Designing an antibody Fv against an acyl carrier protein

The target, an acyl carrier protein from Alphaproteobacteria: MAIADVNDILFKLSGIAAEHFGVAGLQLRESTTAADVPGWDSIAHIQLMLRVEEEFGIRFKTVEIGGVQNVGELARRVMDHLRQ

The starting Fv, with VH and VL each numbered sequentially: VH: QVQLVQSGAEVKKPGSSVKVSCKASGGTSTILMMSWVRQAPGQGLEWMGWIRAFVGNTNYAQKFQGRVIITADESSNTAYMELNSLKSEDTAVYYCAKPAFSSPDYGNLGLSGARHIWGQGTMVTVSS VL: DIVLTQTPLSLPVSLGDQASISCRSSQSLVDDDGNTYLHWYLQKPGQSPKLLIYKVSNRISGVPDRFSGSGSGTDFTLKISRVEAEDLGVYFCSQTIQPPILTFGAGTKLELK

Modelled complex:
């Protein structure tokens, strides 16, 4: 069984975010923040986190939803949950 | 809107195996996870297992451990459920299902996997 | 594995009756976030299950207010205040405290007398 690395997760998150924000070809990097993506306000952030939960079959803790500073942190939180 | 399209009905003999496919279409995202649920005629819903296609790990309900194999092919956006050593009790409709995001219902409340998109079902009949 | 036990398994009614369906979980369905992950579905003949109520008491958009859910911890109830013909079918409770695991009760068939 292979465990996905951060780059594999970034690729999948990019697809999800592209659909969520309506930005074709969006490619997320670890350093990407909400400010770098059009439409990523606090409401859209919560909705994106819920979409990520559903797509990966995981559930974030409340502090994880509000505490993510960049996409690299988001990707690492996803990895942590997938390993559980 | 994503749709899950399953393979057609099958009639099988006891002792044989069946492999049901479930293809996601109509969306832009690849399948990241899929669950399989079955329903025998006149009976309730019975969860069989899930796959996280992205990482390839699986989890099977204890009742099906050892008989069920759930796989996925990312390139074809298709998940599969194989059930071995079939018995008459395995006669059922087999569904694939994945969690669904719905913006109006997801507002600030989140459904947390309560809502699913379901395939149309595949009838598997096991008889002599 | 978490077991959901529904009672009754069959509930004959006349239109206009009040109906009450019980679901008991073998373990608490309250998660660390304070939410309770117990849901109710309706399945009509020939259809896949449709979500009615999520997280105990929250109605999905379009579900009439004659449907109400209640309960806590391990004991839950779905009530229909005035049964209509469109309400007939099989009701399932379901839980998602450990996603992506999705388990169901055995179902309660709401049917005409």
């Amino acid at each position: 069984m292979a465990i996905a690395d951060v780059n594999d997760i970034l690729f999948k998150l990019s697809g999800i975010a592209a659909e969520h924000f309506g930005v074709a070809g969006l490619q997320l990097r670890e350093s990407t923040t909400a400010a770098d993506v059009p439409g990523w306000d606090s409401i859209a952030h919560i909705q994106l986190m819920l979409r990520v939960e559903e797509e990966f079959g995981i559930r974030f803790k409340t502090v994880e939803i509000g505490g993510v500073q960049n996409v690299g942190e988001l990707a690492r939180r996803v990895m942590d949950h997938l390993r559980q | 809107q994503v749709q899950l399209v399953q393979s057609g009905a099958e009639v099988k003999k006891p002792g044989s195996s069946v492999k049901v496919s479930c293809k996601a279409s109509g969306g832009t995202s690849t399948i990241l996870m899929m669950s399989w649920v079955r329903q025998a005629p006149g009976q309730g819903l019975e969860w069989m297992g899930w796959i996280r296609a992205f990482v390839g790990n699986t989890n099977y309900a204890q009742k099906f451990q050892g008989r069920v194999i759930i796989t996925a092919d990312e390139s074809s956006n298709t998940a599969y459920m194989e059930l071995n050593s079939l018995k008459s009790e395995d006669t059922a409709v087999y569904y694939c299902a994945k969690p669904a995001f719905s913006s109006p219902d997801y507002g600030n409340l989140g459904l947390s996997g309560a809502r699913h998109i379901w395939g149309q079902g595949t009838m598997v009949t096991v008889s002599s | 594995d978490i077991v959901l036990t529904q009672t009754p398994l069959s509930l004959p009614v006349s239109l206009g009756d009040q109906a009450s369906i019980s679901c008991r979980s073998s373990q608490s369905l309250v998660d660390d976030d304070g939410n309770t992950y117990l849901h109710w579905y309706l399945q009509k003949p020939g259809q896949s299950p449709k979500l009615l109520i999520y997280k105990v008491s929250n109605r999905i958009s379009g579900v009439p207010d004659r449907f109400s859910g209640s309960g806590s911890g391990t004991d839950f109830t779905l009530k229909i205040s005035r049964v209509e013909a469109e309400d007939l079918g099989v009701y399932f409770c379901s839980q998602t405290i450990q996603p992506p695991i999705l388990t169901f009760g055995a179902g309660t068939k709401l049917e005409l007398k």

All structures and changes in binding described here were predicted, not measured.

Mutant 1. Once N to Y at VH position 57 and P to N at VL position 99 were made, the predicted interaction with the target was undermined. VH N57 in CDR-H2 had only grazed target M1 and L82, while VL P99 in CDR-L3 had rested against target R59. The mutant could not be placed reliably, so its contacts offered no explanation. The starting design remained the incumbent.

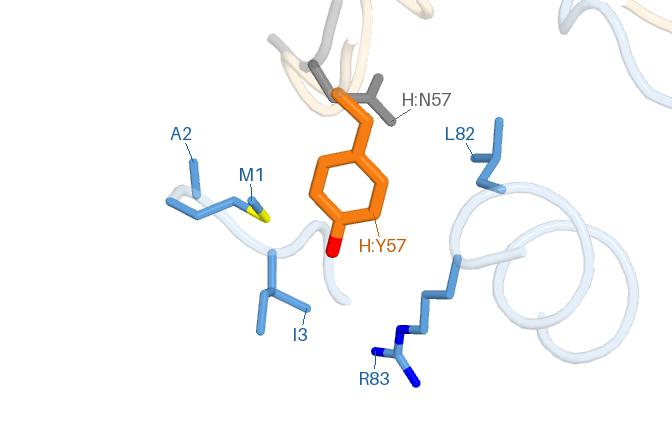
VH N to Y at position 57 near target M1, L82 and R83, with the old side chain gray, the new one orange and target residues blue. In every panel, a dashed line is a polar contact in that particular model; the text goes by what most predictions agree on, which may be fewer bonds.

Mutant 2. The call for F to T at VH position 101 with P to K at VL position 99 was that predicted binding stayed about flat. In CDR-H3, VH F101 had lain against target Q47, L50 and R51; threonine sat against R51, E54 and E55, hydrogen-bonding to R51 and E55. VL K99 formed salt bridges with target E53 and E54 but approached the like-charged R59, which lost its hydrogen bond to the VL I97 backbone. Gains and losses may have cancelled, and neither swap was kept.

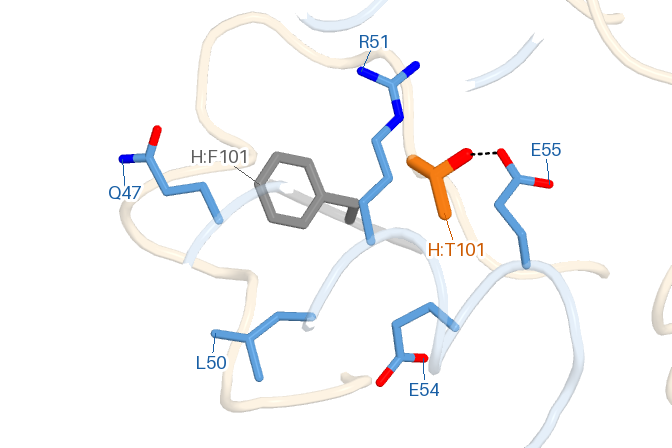
VH F to T at position 101, with target L50, R51, E54 and E55.

Mutant 3. With M to K at VH position 33 and I to Y at VL position 97, modelled recognition of the target was far poorer than in the incumbent. VH M33 in CDR-H1 had brushed target residues E54 to G57, and the VL I97 backbone had hydrogen-bonded to target R59. No dependable complex emerged to explain the loss, and both swaps were dropped.

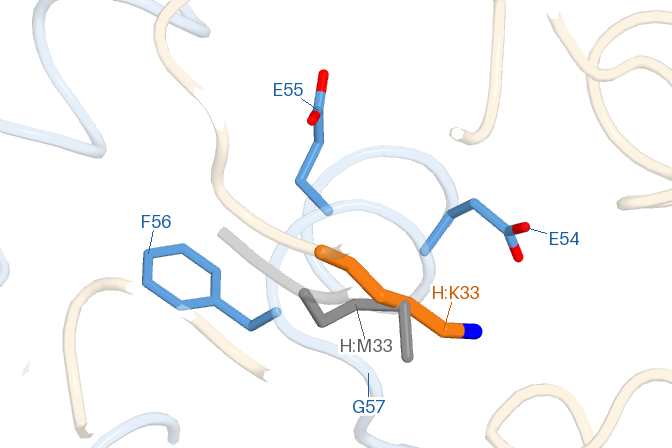
VH M to K at position 33, with target E54, E55, F56 and G57.

Mutant 4. R to L at VH position 52 with P to I at VL position 99 gave what was predicted to be a far poorer binder than the incumbent. VH R52 in CDR-H2 had hydrogen-bonded to the target backbone at G57 and L82. A leucine side chain cannot do this, a plausible cause, although the mutant's placement was uncertain and VL P99 had changed too.

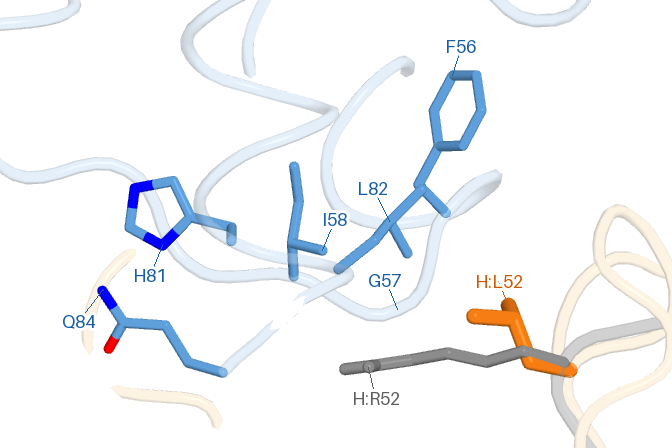
VH R to L at position 52, with target F56, G57 and L82.

Mutant 5. Once F to Y at VH position 54 was made, the computed interaction was weakened. This CDR-H2 phenylalanine had nestled among target A4, D8, I9, K12, F56 and L82. Adding only a hydroxyl left no trustworthy pose, suggesting that this largely nonpolar patch preferred a plain ring.

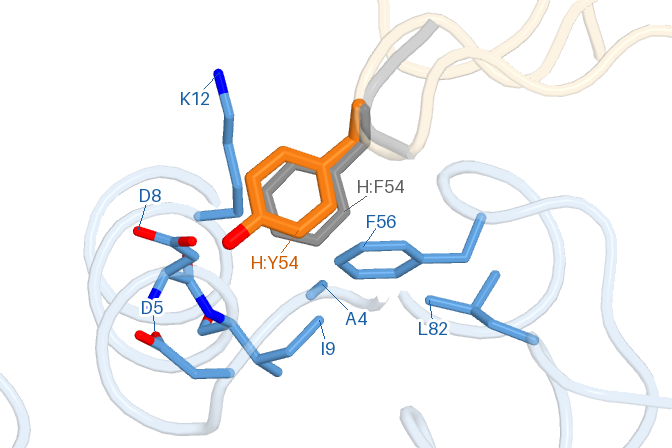
VH F to Y at position 54, with target I9, K12, F56 and L82.

Mutant 6. For Y to F at VH position 106 with P to E at VL position 100, the prediction was that binding went sharply down. VH Y106 in CDR-H3 had made no lasting contact, and VL P100 in CDR-L3 had only skimmed target G57. Such slight contacts did not explain the loss, and the mutant had no reliable pose.

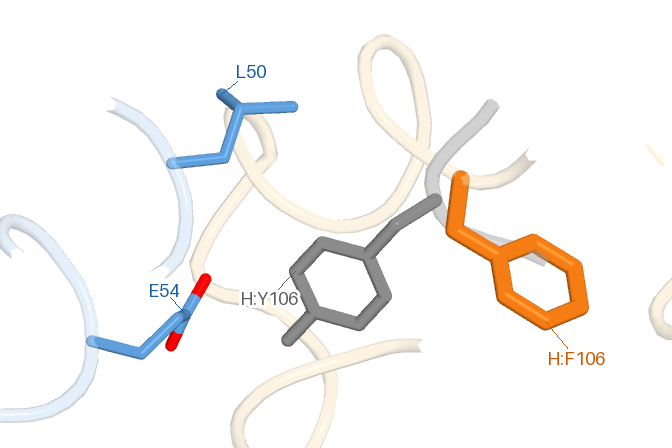
VH Y to F at position 106, laid onto the earlier design's pose, with target L50 and E54.

Mutant 7. In the mutant with M to K at VH position 33 and F to E at VH position 54, predicted recognition was poorer than in the incumbent. Glutamate replaced a ring that had lain near target D8 and several nonpolar residues, probably a poor setting for a negative charge. The complex was too uncertain to confirm this, and the starting design still stood.

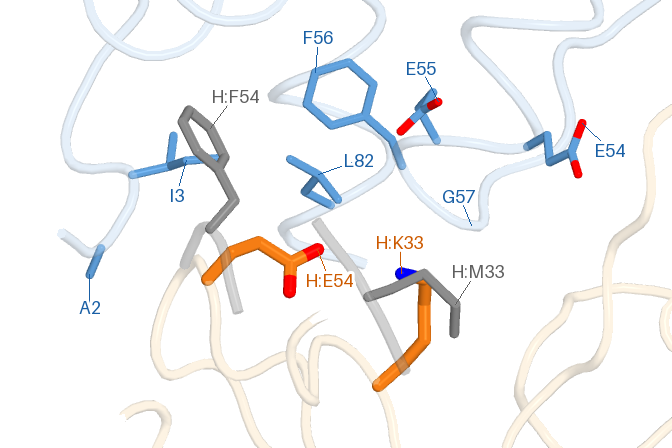
VH F to E at position 54 and M to K at position 33, with target E55, F56 and L82.

Mutant 8. V to L at VH position 55 with Y to H at VL position 37 gave a binder expected to be better than the incumbent. In CDR-H2, valine had scarcely reached the target, whereas the longer leucine settled against target M79, L82 and R83. In CDR-L1, histidine kept tyrosine's packing against target R59 and added a hydrogen bond, though VL D31 lost its salt bridge to that arginine. Either swap could have supplied the gain, and both were carried forward.

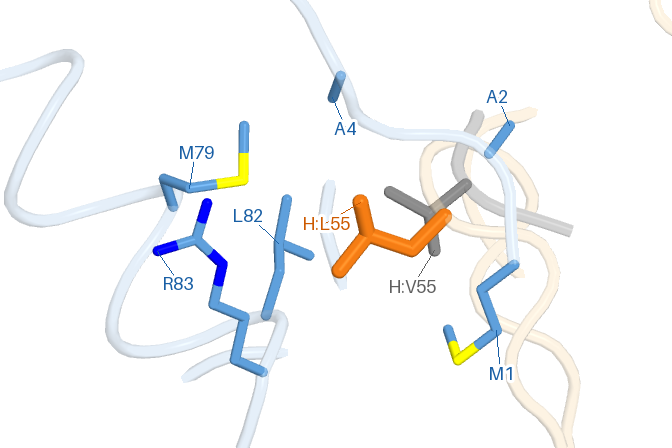
VH V to L at position 55, with target M79, L82 and R83.

Mutant 9. Once F to Y at VH position 54 and S to A at VH position 112 were made, the predicted interaction was severely undermined. Tyrosine hydrogen-bonded to target D8 but gave up contact with M79 and L82. In CDR-H3, alanine touched target L50 in place of serine's hydrogen bond to E53. The new contacts apparently did not repay the losses, and the swaps were discarded.

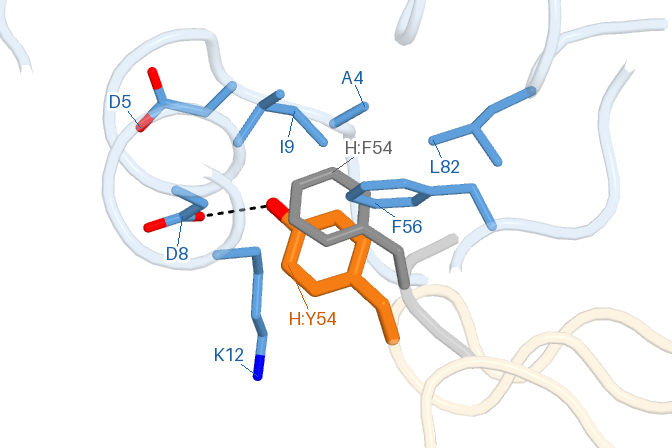
VH F to Y at position 54, with target D8, I9, K12 and L82.

Mutant 10. The call for S to Y at VH position 29 with F to S at VH position 101 was that computed binding went up. VH S29 in CDR-H1 had hardly met target E55; tyrosine spread across target G15, I16 and E19 and hydrogen-bonded to E55. VH S101 surrendered much of the ring's packing but stayed against target R51 and also hydrogen-bonded to E55. Hydroxyls seemed to suit this carboxylate, and both swaps entered the incumbent.

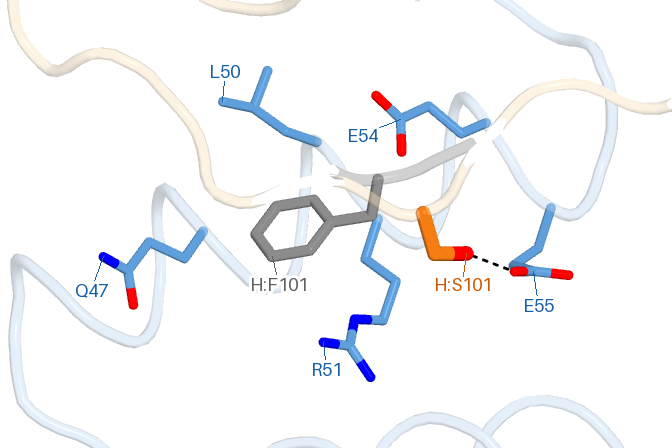
VH F to S at position 101, with target R51, E54 and E55.

Mutant 11. With L to W at VH position 32 and K to R at VH position 98, modelled recognition was far poorer than in the incumbent. In CDR-H3, arginine preserved lysine's salt bridge to target E55. In CDR-H1, tryptophan exchanged leucine's contact with target F56 for I16, while VH Y29 lost its packing against target I16 and E19 and its hydrogen bond to E55. The bulky indole may have displaced the tyrosine, though the swaps were not tested apart.

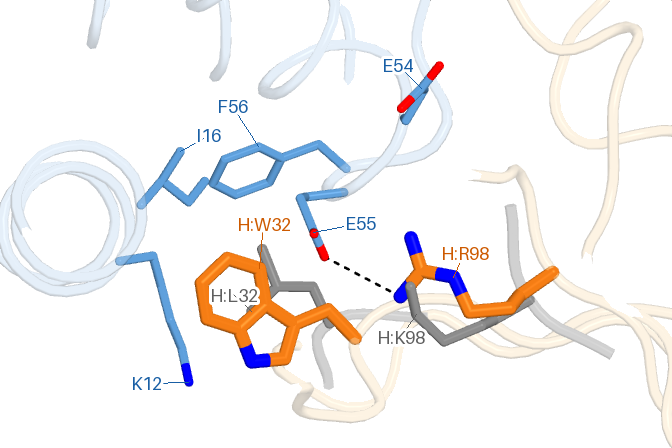
VH L to W at position 32 and K to R at position 98, with target I16, E55 and F56.

Mutant 12. S to Y at VH position 101 with S to T at VH position 112 made, by prediction, a poorer binder than the incumbent. Tyrosine reached target H20 and Q47 and bonded to E54 through its backbone, but lost serine's hydrogen bond to E55. VH position 112 traded a backbone hydrogen bond with target R59 for a bond to E53. Either exchange might have been costly, and neither was kept.

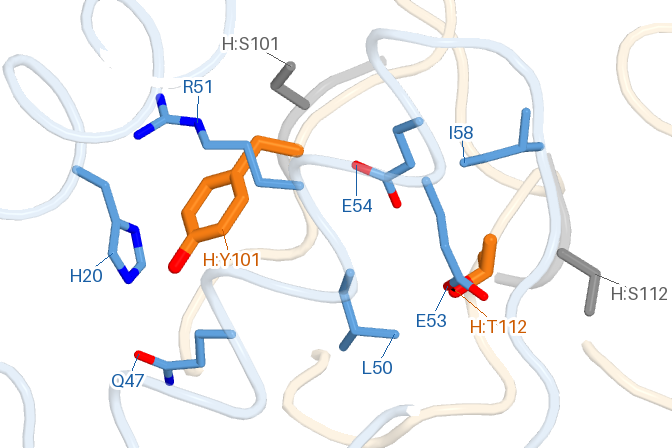
VH S to Y at position 101 and S to T at position 112, with target H20, Q47, R51 and E53.

Mutant 13. Once L to G at VH position 32 was made, the computed interaction was greatly weakened. Leucine had fitted against target K12, E55 and F56, whereas glycine merely grazed E55, and VH Y29 slipped off target G15 and I16. Taken with the tryptophan mutant, this suggested a space best filled by a medium-sized nonpolar side chain.

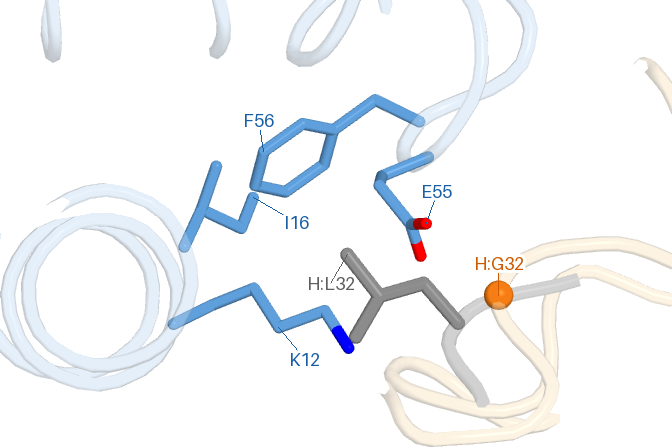
VH L to G at position 32, with target K12, E55 and F56.

Mutant 14. For R to S at VH position 52 with S to Y at VH position 101, the prediction was that binding fell steeply. VH R52 had hydrogen-bonded to the target backbone at F56 and G57, and VH S101 to target E55. No credible pose remained. Since VH Y101 had allowed one in mutant 12, losing the arginine was the likelier cause.

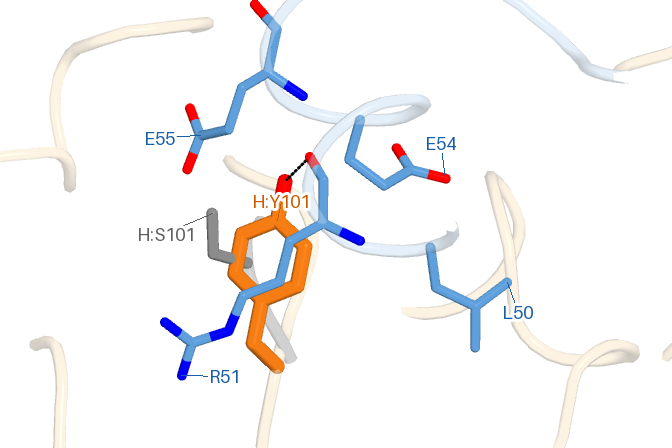
VH S to Y at position 101, with target R51, E54 and E55.

Mutant 15. In the mutant with Y to Q at VH position 29, predicted recognition was poorer than in the incumbent. Glutamine still lay against target G15 and I16 and bonded to the G15 backbone, but it no longer engaged E19 or E55. VH K98 also lost its salt bridge to target E55. Tyrosine was retained, its broad ring apparently better at spanning these helical patches.

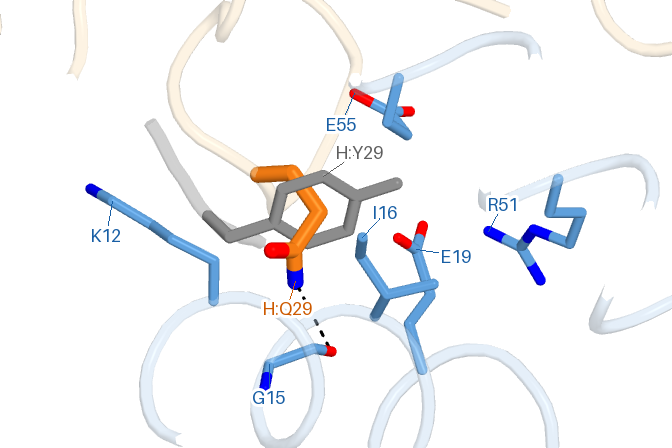
VH Y to Q at position 29, with target G15, I16, E19 and E55.

Mutant 16. G to R at VH position 27 gave a binder predicted to be better than the incumbent. This CDR-H1 glycine had made no stable contact; arginine lay along target E19 and formed a salt bridge with it, seemingly outweighing repulsion from nearby target R51. The VH T28 backbone also bonded to target E19, VH L109 met target L50, and VH S112 switched its hydrogen bonding from target R59 to E53. The swap was kept.

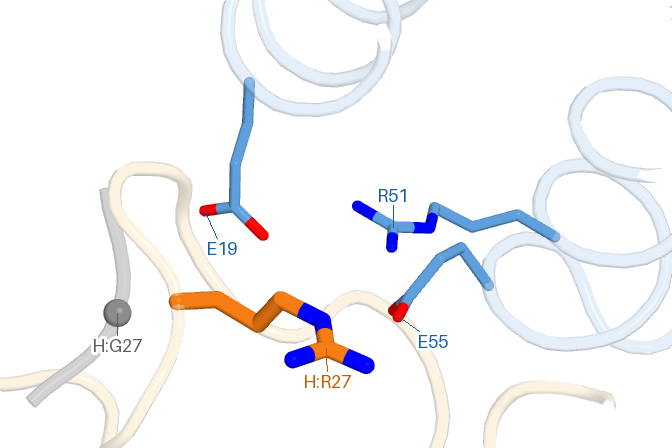
VH G to R at position 27, with target E19, R51 and E55.

Mutant 16 was the best design overall, with a confidently modelled interface and far better predicted binding than the start. It carried VH R27, Y29, L55 and S101, together with VL H37.

Its sequence: VH: QVQLVQSGAEVKKPGSSVKVSCKASGRTYTILMMSWVRQAPGQGLEWMGWIRAFLGNTNYAQKFQGRVIITADESSNTAYMELNSLKSEDTAVYYCAKPASSSPDYGNLGLSGARHIWGQGTMVTVSS VL: DIVLTQTPLSLPVSLGDQASISCRSSQSLVDDDGNTHLHWYLQKPGQSPKLLIYKVSNRISGVPDRFSGSGSGTDFTLKISRVEAEDLGVYFCSQTIQPPILTFGAGTKLELK

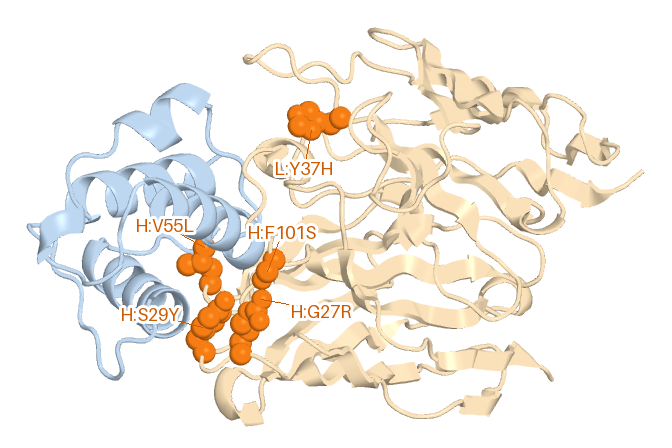
The whole final complex, with the target pale blue, the binder pale orange and side chains that differ from the start as orange spheres.

The predictions favored a binder that combined nonpolar packing with partners for the target's charged residues. Single swaps gave the clearest support: a long cation at VH 27 for target E19, tyrosine at VH 29 spanning target I16 and E55, leucine at VH 32 against target K12 and F56, and phenylalanine at VH 54 beside target I9. Paired swaps pointed less firmly to arginine at VH 52 for the target backbone around G57, leucine at VH 55, a small hydroxyl side chain at VH 101 near target E54 and E55, and histidine at VL 37 for target R59.

The predictions disfavored adding polarity at VH 54, removing the ring at VH 29 and emptying VH 32. Enlarging VH 32 and replacing VH R52 were probably also changes to avoid, as was gaining a hydrogen bond at the expense of established packing around VH 29 or 54.